Interviewer: A tyrosine, the first of two side by side on a strand, marks this site on a lasso peptide biosynthesis PqqD family chaperone from Bacillaceae.

The target is: MIIMSKTELNIDLNTTVSQTPGHIVSDMNGEKVMLSVANGKYYNLGAIGGDIWGYIQKPITIDSLVNNLLTKYEVSKLDCQEQVESFLRVLKKEGLINIE

The starting minibinder is: MSLFRRLIEALNAARAKKGLPPLETEELVLPFKKKGASEDEEESVVNLVTLSPEDAEEFFREALEFFKEDGVDKETRKAFFRALGREDLINQ

Modelled complex:
Amino acid sequence: MIIMSKTELNIDLNTTVSQTPGHIVSDMNGEKVMLSVANGKYYNLGAIGGDIWGYIQKPITIDSLVNNLLTKYEVSKLDCQEQVESFLRVLKKEGLINIE
Amino acid sequence: MSLFRRLIEALNAARAKKGLPPLETEELVLPFKKKGASEDEEESVVNLVTLSPEDAEEFFREALEFFKEDGVDKETRKAFFRALGREDLINQ
């Protein structure tokens, strides 16, 4: 047994996510730009990333988050789930979200 | 090309003149299309930009020059600097 992969968090439809504190976000021509004071970093979340960020302001399951996005975007539930999970793994590595 | 991406390109050009490497960035593409969007509105890109304190100050100075030269409207400039904790620069 080897693997030292640090990347695979178990994220599925029942996983709950929420924002960590210490981040300020503003709308810049329809894209969300964020300053993480905690991280000393700046992020452009884009339009869709910004929508996701807004939906996770309070704890929400991945299933509910995906369902919210399906009301706004033309994407299958499976594709949306895969892309959302990938995006959230990035945010988790950056320390921007809590995962339960 | 988004306003943020044009800003990063301008900053990297200024950094190159000083012999500095470009800022480290990471992009993630979310290939979602909004309902009712035209075919030419396809992807949302997430950019993660790491700024040291020194780079952050340079970033804001270059943003000021970029906004002046590019003609970015005043409300967009205010939102940018307010969101990023530099309200002191809004009226510069």
């Amino acid at each position: 047994m080897i693997i030292m992969s640090k990347t695979e968090l178990n994220i599925d439809l029942n996983t709950t996510v929420s924002q960590t504190p210490g981040h300020i976000v503003s709308d810049m021509n329809g894209e969300k730009v964020m300053l993480s004071v905690a991280n000393g970093k700046y992020y452009n979340l884009g339009a869709i990333g910004g929508d996701i960020w807004g939906y996770i302001q309070k704890p929400i399951t991945i299933d509910s988050l995906v369902n919210n996005l399906l009301t706004k975007y033309e994407v299958s539930k499976l594709d949306c789930q895969e892309q959302v999970e990938s995006f959230l793994r990035v945010l988790k590595k950056e320390g921007l979200i809590n995962i339960e | 090309m988004s306003l943020f991406r044009r800003l990063i390109e301008a900053l990297n050009a200024a950094r190159a003149k000083k012999g500095l490497p470009p800022l480290e960035t990471e992009e993630l593409v979310l290939p979602f299309k909004k309902k009712g969007a035209s075919e030419d509105e396809e992807e949302s890109v997430v950019n993660l930009v790491t700024l040291s304190p020194e780079d952050a100050e340079e970033f804001f100075r270059e943003a000021l020059e970029f906004f002046k030269e590019d003609g970015v409207d005043k409300e967009t400039r205010k939102a940018f600097f307010r969101a990023l904790g530099r309200e002191d620069l809004i009226n510069q």

How are edits to the binder judged?

Designer: Every structure and effect comes from comparing computed models of the complex, so nothing is measured. The starting design has no reliable predicted placement.

Interviewer: What about isoleucine in place of Leu28, glutamate in place of Lys34 and tyrosine in place of Leu84?

Designer: Together they are predicted to stabilize the complex, and all are kept. Ile28 meets the target's hydrophobic Phe87 and Val90, Glu34 forms a salt bridge with its Lys72, and Tyr84 rests against its Val33 and Tyr42, that landmark tyrosine. This variant cannot apportion the credit.

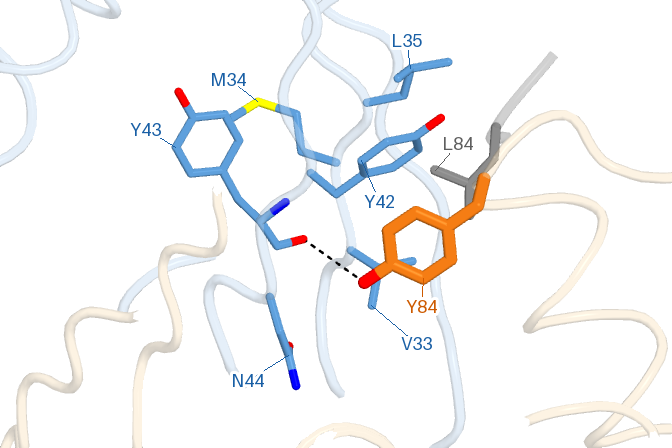
Tyrosine (orange) in place of Leu84 (gray), with target residues including Val33, Tyr42 and Tyr43 in blue. These views use one predicted model apiece and draw its polar contacts as dashes; the text goes by what most predictions agree on, which may be fewer bonds.

Interviewer: Phenylalanine in place of Leu30, with glycine in place of Ala83?

Designer: The predicted effect is positive, and both carry forward. Leu30 touches only target Ile48, whereas the ring also reaches Ile52, Gln83 and Phe87, plausibly filling a largely hydrophobic hollow. Ala83 merely grazes the target, but glycine makes a backbone hydrogen bond with target Leu35.

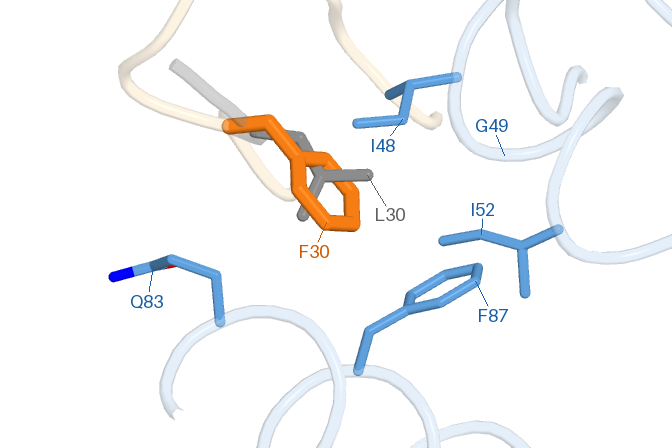
Phenylalanine in place of Leu30, with target Ile48, Ile52 and Phe87.

Interviewer: Histidine in place of Lys35, and threonine in place of Ala56?

Designer: The pair is predicted to impair binding and is dropped. Histidine preserves lysine's hydrogen bonds but loses contact with target Thr71, while position 56 leaves target Tyr42. Either edit could be responsible.

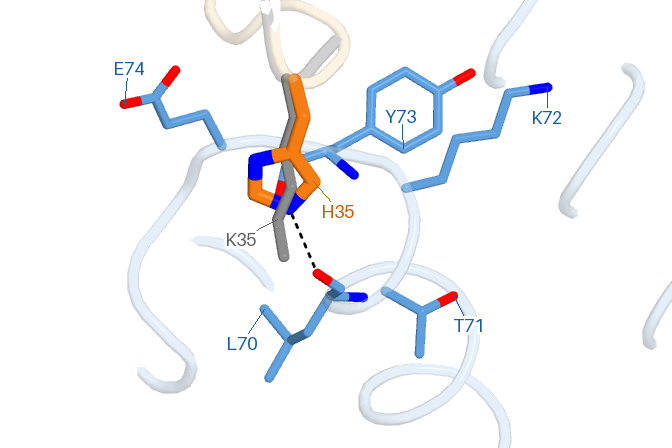
Histidine in place of Lys35, with target Leu70 through Glu74.

Interviewer: Valine in place of Phe30?

Designer: It is predicted to be highly damaging, so phenylalanine stays. The binder has no dependable placement. Valine is probably too short to span the hollow between target Ile48 and Phe87.

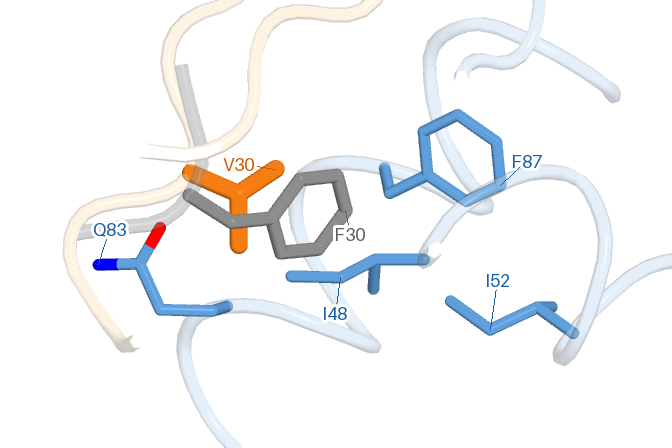
Valine in place of Phe30, with target Ile48, Ile52 and Phe87.

Interviewer: Tryptophan in place of Lys35, plus leucine in place of Gly83?

Designer: These are predicted to destabilize the complex greatly, and neither is kept. No convincing arrangement emerges. Both original residues hydrogen-bond to the target's backbone, where extra bulk may not fit.

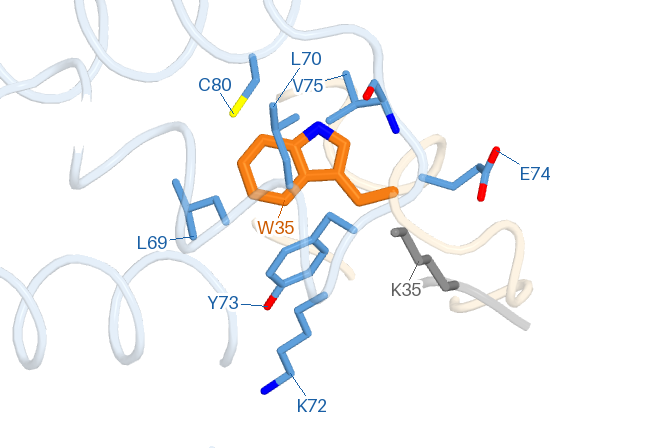
Tryptophan in place of Lys35, overlaid on the earlier pose beside target Lys72 and Tyr73.

Interviewer: Lysine in place of Val49?

Designer: The predicted effect is strongly negative, so valine remains. Its backbone pairs with target Tyr42, whereas the variant's placement is uncertain. Losing a branched, strand-favoring residue may undermine that pairing.

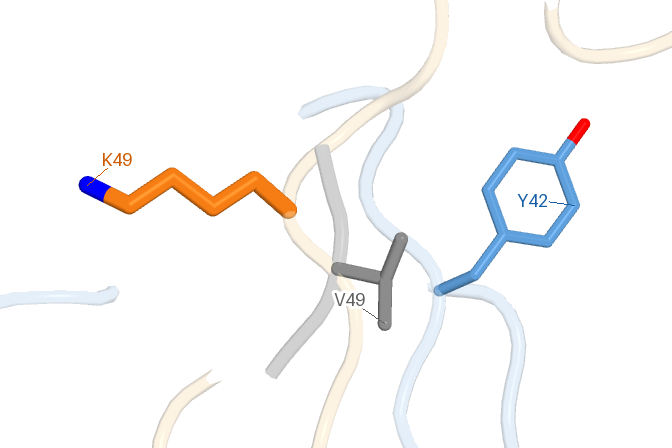
Lysine in place of Val49, overlaid on the earlier pose beside target Tyr42.

Interviewer: And lysine in place of Glu34?

Designer: This reversal is predicted to be deleterious, and glutamate stays. Lysine still touches target Tyr73, but the salt bridge to target Lys72 disappears, suggesting that a negative charge suits this spot.

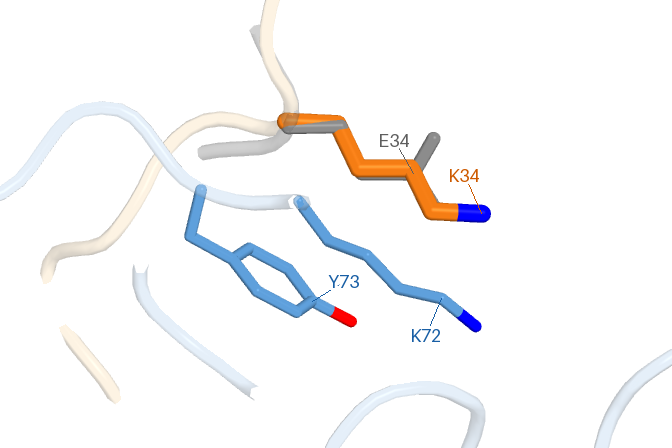
Lysine in place of Glu34, with target Lys72 and Tyr73.

Interviewer: Tryptophan in place of Ser44, and isoleucine in place of Tyr84?

Designer: They are predicted to impair binding and are set aside. Tryptophan touches more of the target but gives up serine's hydrogen bond to target Ile48. Isoleucine only skims the surface, losing tyrosine's packing and its bond to the backbone of target Tyr43.

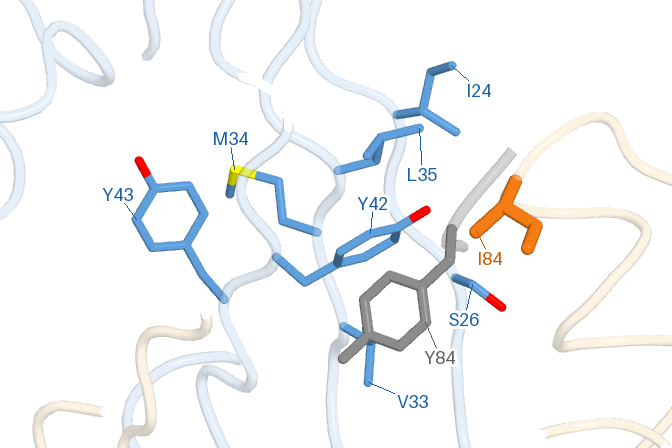
Isoleucine in place of Tyr84, with target Val33, Tyr42 and Tyr43.

Interviewer: How about serine in place of Asn47, tyrosine in place of Phe60 and leucine in place of Phe80?

Designer: The trio is predicted to be damaging and is discarded. Position 47 keeps its backbone pairing with target Asn44. However, position 60 leaves target Tyr42, and position 80 moves there from target Met28, perhaps a poorer hydrophobic fit.

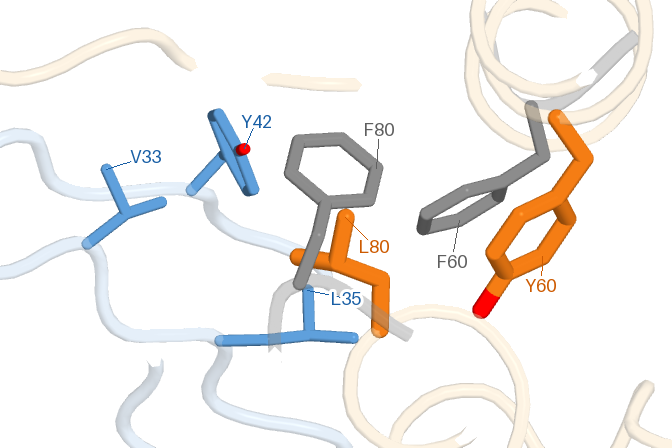
Leucine in place of Phe80 and tyrosine in place of Phe60, with the old binder overlaid on the new pose near target Val33, Leu35 and Tyr42.

Interviewer: Aspartate in place of both Ser44 and Asn47, with asparagine in place of Phe60?

Designer: The predicted effect is negative, so none carries forward. Asp44 and Asp47 still bond to the target's backbone, but small, polar Asn60 hardly reaches target Tyr42. Binder Gly83 also loses its hydrogen bond.

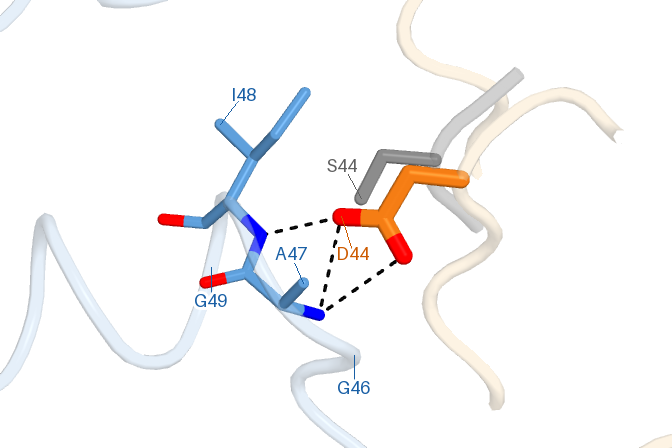
Aspartate in place of Ser44, with target Gly46, Ala47 and Ile48.

Interviewer: Threonine in place of Val29, histidine in place of Phe80 and methionine in place of Arg82?

Designer: This variant is predicted to be severely deleterious and is dropped. Positions 29 and 82 have little contact either way. Position 80 trades packing against target Met28 for a backbone bond to target Ser26. Distant contacts change too, so the cause is unclear.

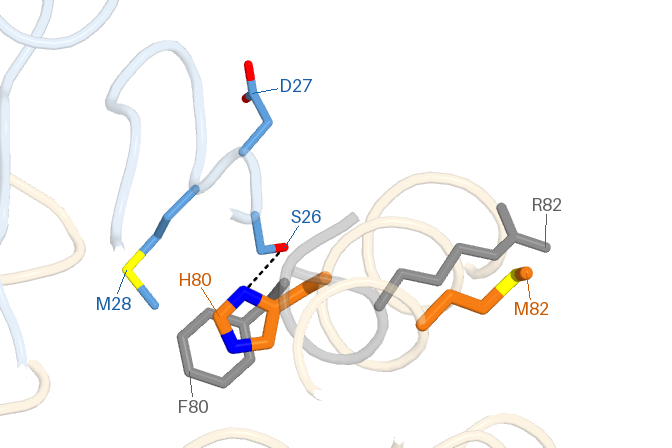
Histidine in place of Phe80 and methionine in place of Arg82, with the old binder overlaid on the new pose near target Ser26 and Met28.

Interviewer: Tyrosine in place of Leu48?

Designer: It is predicted to improve binding greatly, giving the best design so far. Tyrosine retains leucine's contacts with target Tyr43 and Glu94 and adds Lys41. A broad ring with a polar tip plausibly suits these aromatic and charged neighbors.

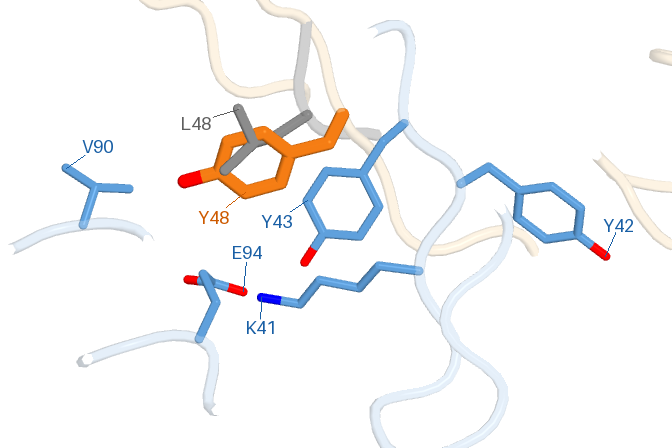
Tyrosine in place of Leu48, with target Lys41, Tyr43 and Glu94.

Interviewer: Phenylalanine in place of Tyr84?

Designer: That is predicted to destabilize the complex sharply, so tyrosine stays. The binder cannot be placed reliably. Only the hydroxyl is removed, which suggests that its hydrogen bond to the backbone of target Tyr43 anchors the ring.

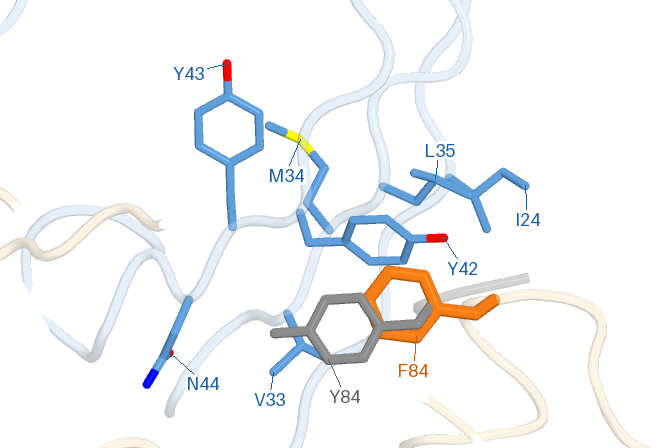
Phenylalanine in place of Tyr84, overlaid on the earlier pose beside target Val33 and Tyr43.

Interviewer: Valine in place of Tyr48, with leucine in place of Tyr84?

Designer: The predicted effect is very negative, and both tyrosines remain. Valine touches only target Tyr43. Leucine still meets target Val33 and Leu35, but loses both target tyrosines and the hydrogen bond.

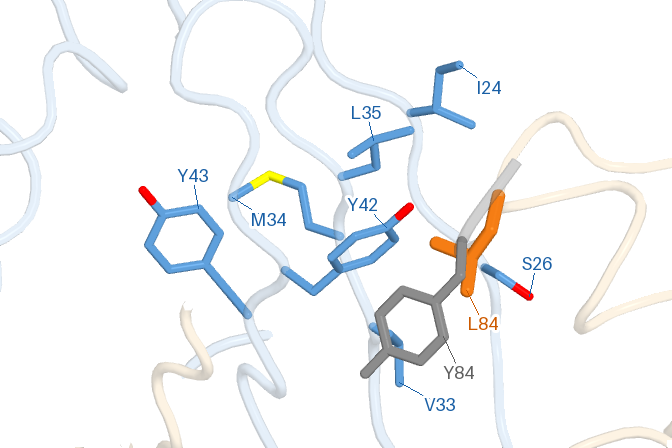
Leucine in place of Tyr84, with target Ser26, Val33 and Leu35.

Interviewer: Histidine in place of Val46, tyrosine in place of Ala79 and leucine in place of Tyr84?

Designer: Together they are predicted to be very damaging, and none is kept. No trustworthy placement remains. Besides the lost hydroxyl, larger residues might crowd target Leu45 and Phe87, where Val46 sits, or target Met28, beside Ala79.

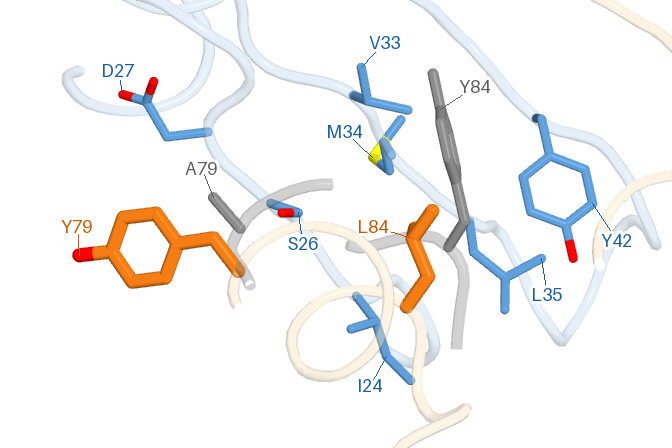
Leucine in place of Tyr84 and tyrosine in place of Ala79, with target Ser26, Val33 and Tyr42.

Interviewer: What about valine in place of Tyr48 alone?

Designer: It is predicted to impair binding severely and is dropped. Contacts with target Lys41 and Glu94 vanish, probably because valine lacks the reach. Binder Glu26 also comes near that Glu94, where like charges may repel.

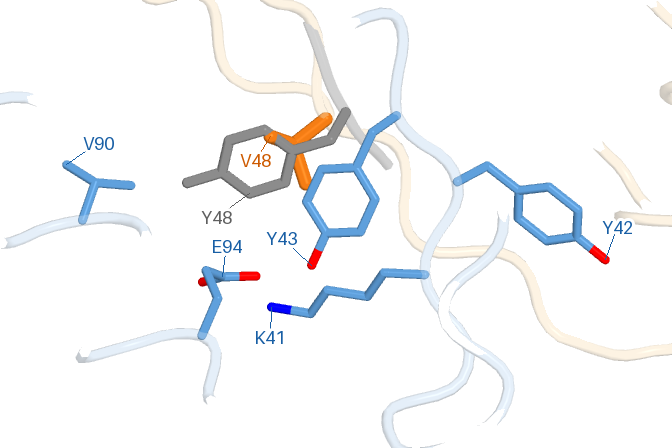
Valine in place of Tyr48, with target Lys41, Tyr43 and Glu94.

Interviewer: Which design is best overall?

Designer: The one carrying Ile28, Phe30, Glu34, Tyr48, Gly83 and Tyr84. Its interface is confidently modelled, and its predicted binding is far better than the start's.

Its sequence is: MSLFRRLIEALNAARAKKGLPPLETEEIVFPFKEKGASEDEEESVVNYVTLSPEDAEEFFREALEFFKEDGVDKETRKAFFRGYGREDLINQ

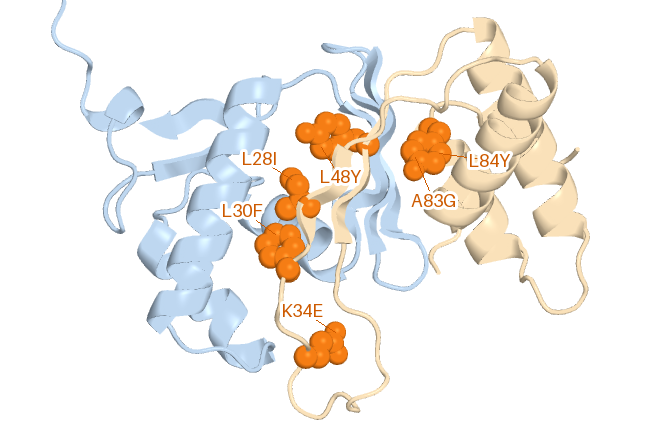
The whole complex, with the target pale blue, the binder pale orange and side chains that differ from the start as orange spheres.

Interviewer: What does this target want from a binder?

Designer: The predictions favor three aromatic anchors: phenylalanine at 30 between target Ile48 and Phe87, tyrosine at 48 across target Lys41, Tyr43 and Glu94, and tyrosine at 84 bonding to the target's backbone. They also favor glutamate at 34 opposite target Lys72, and valine at 49 in the strand pairing with target Tyr42. Less certainly, since these edits come in groups, they prefer glycine at 83 and hydrophobic residues at 28, 46, 60 and 80. They argue against shrinking the anchors, removing the hydroxyl at 84, or putting lysine at 34 or 49.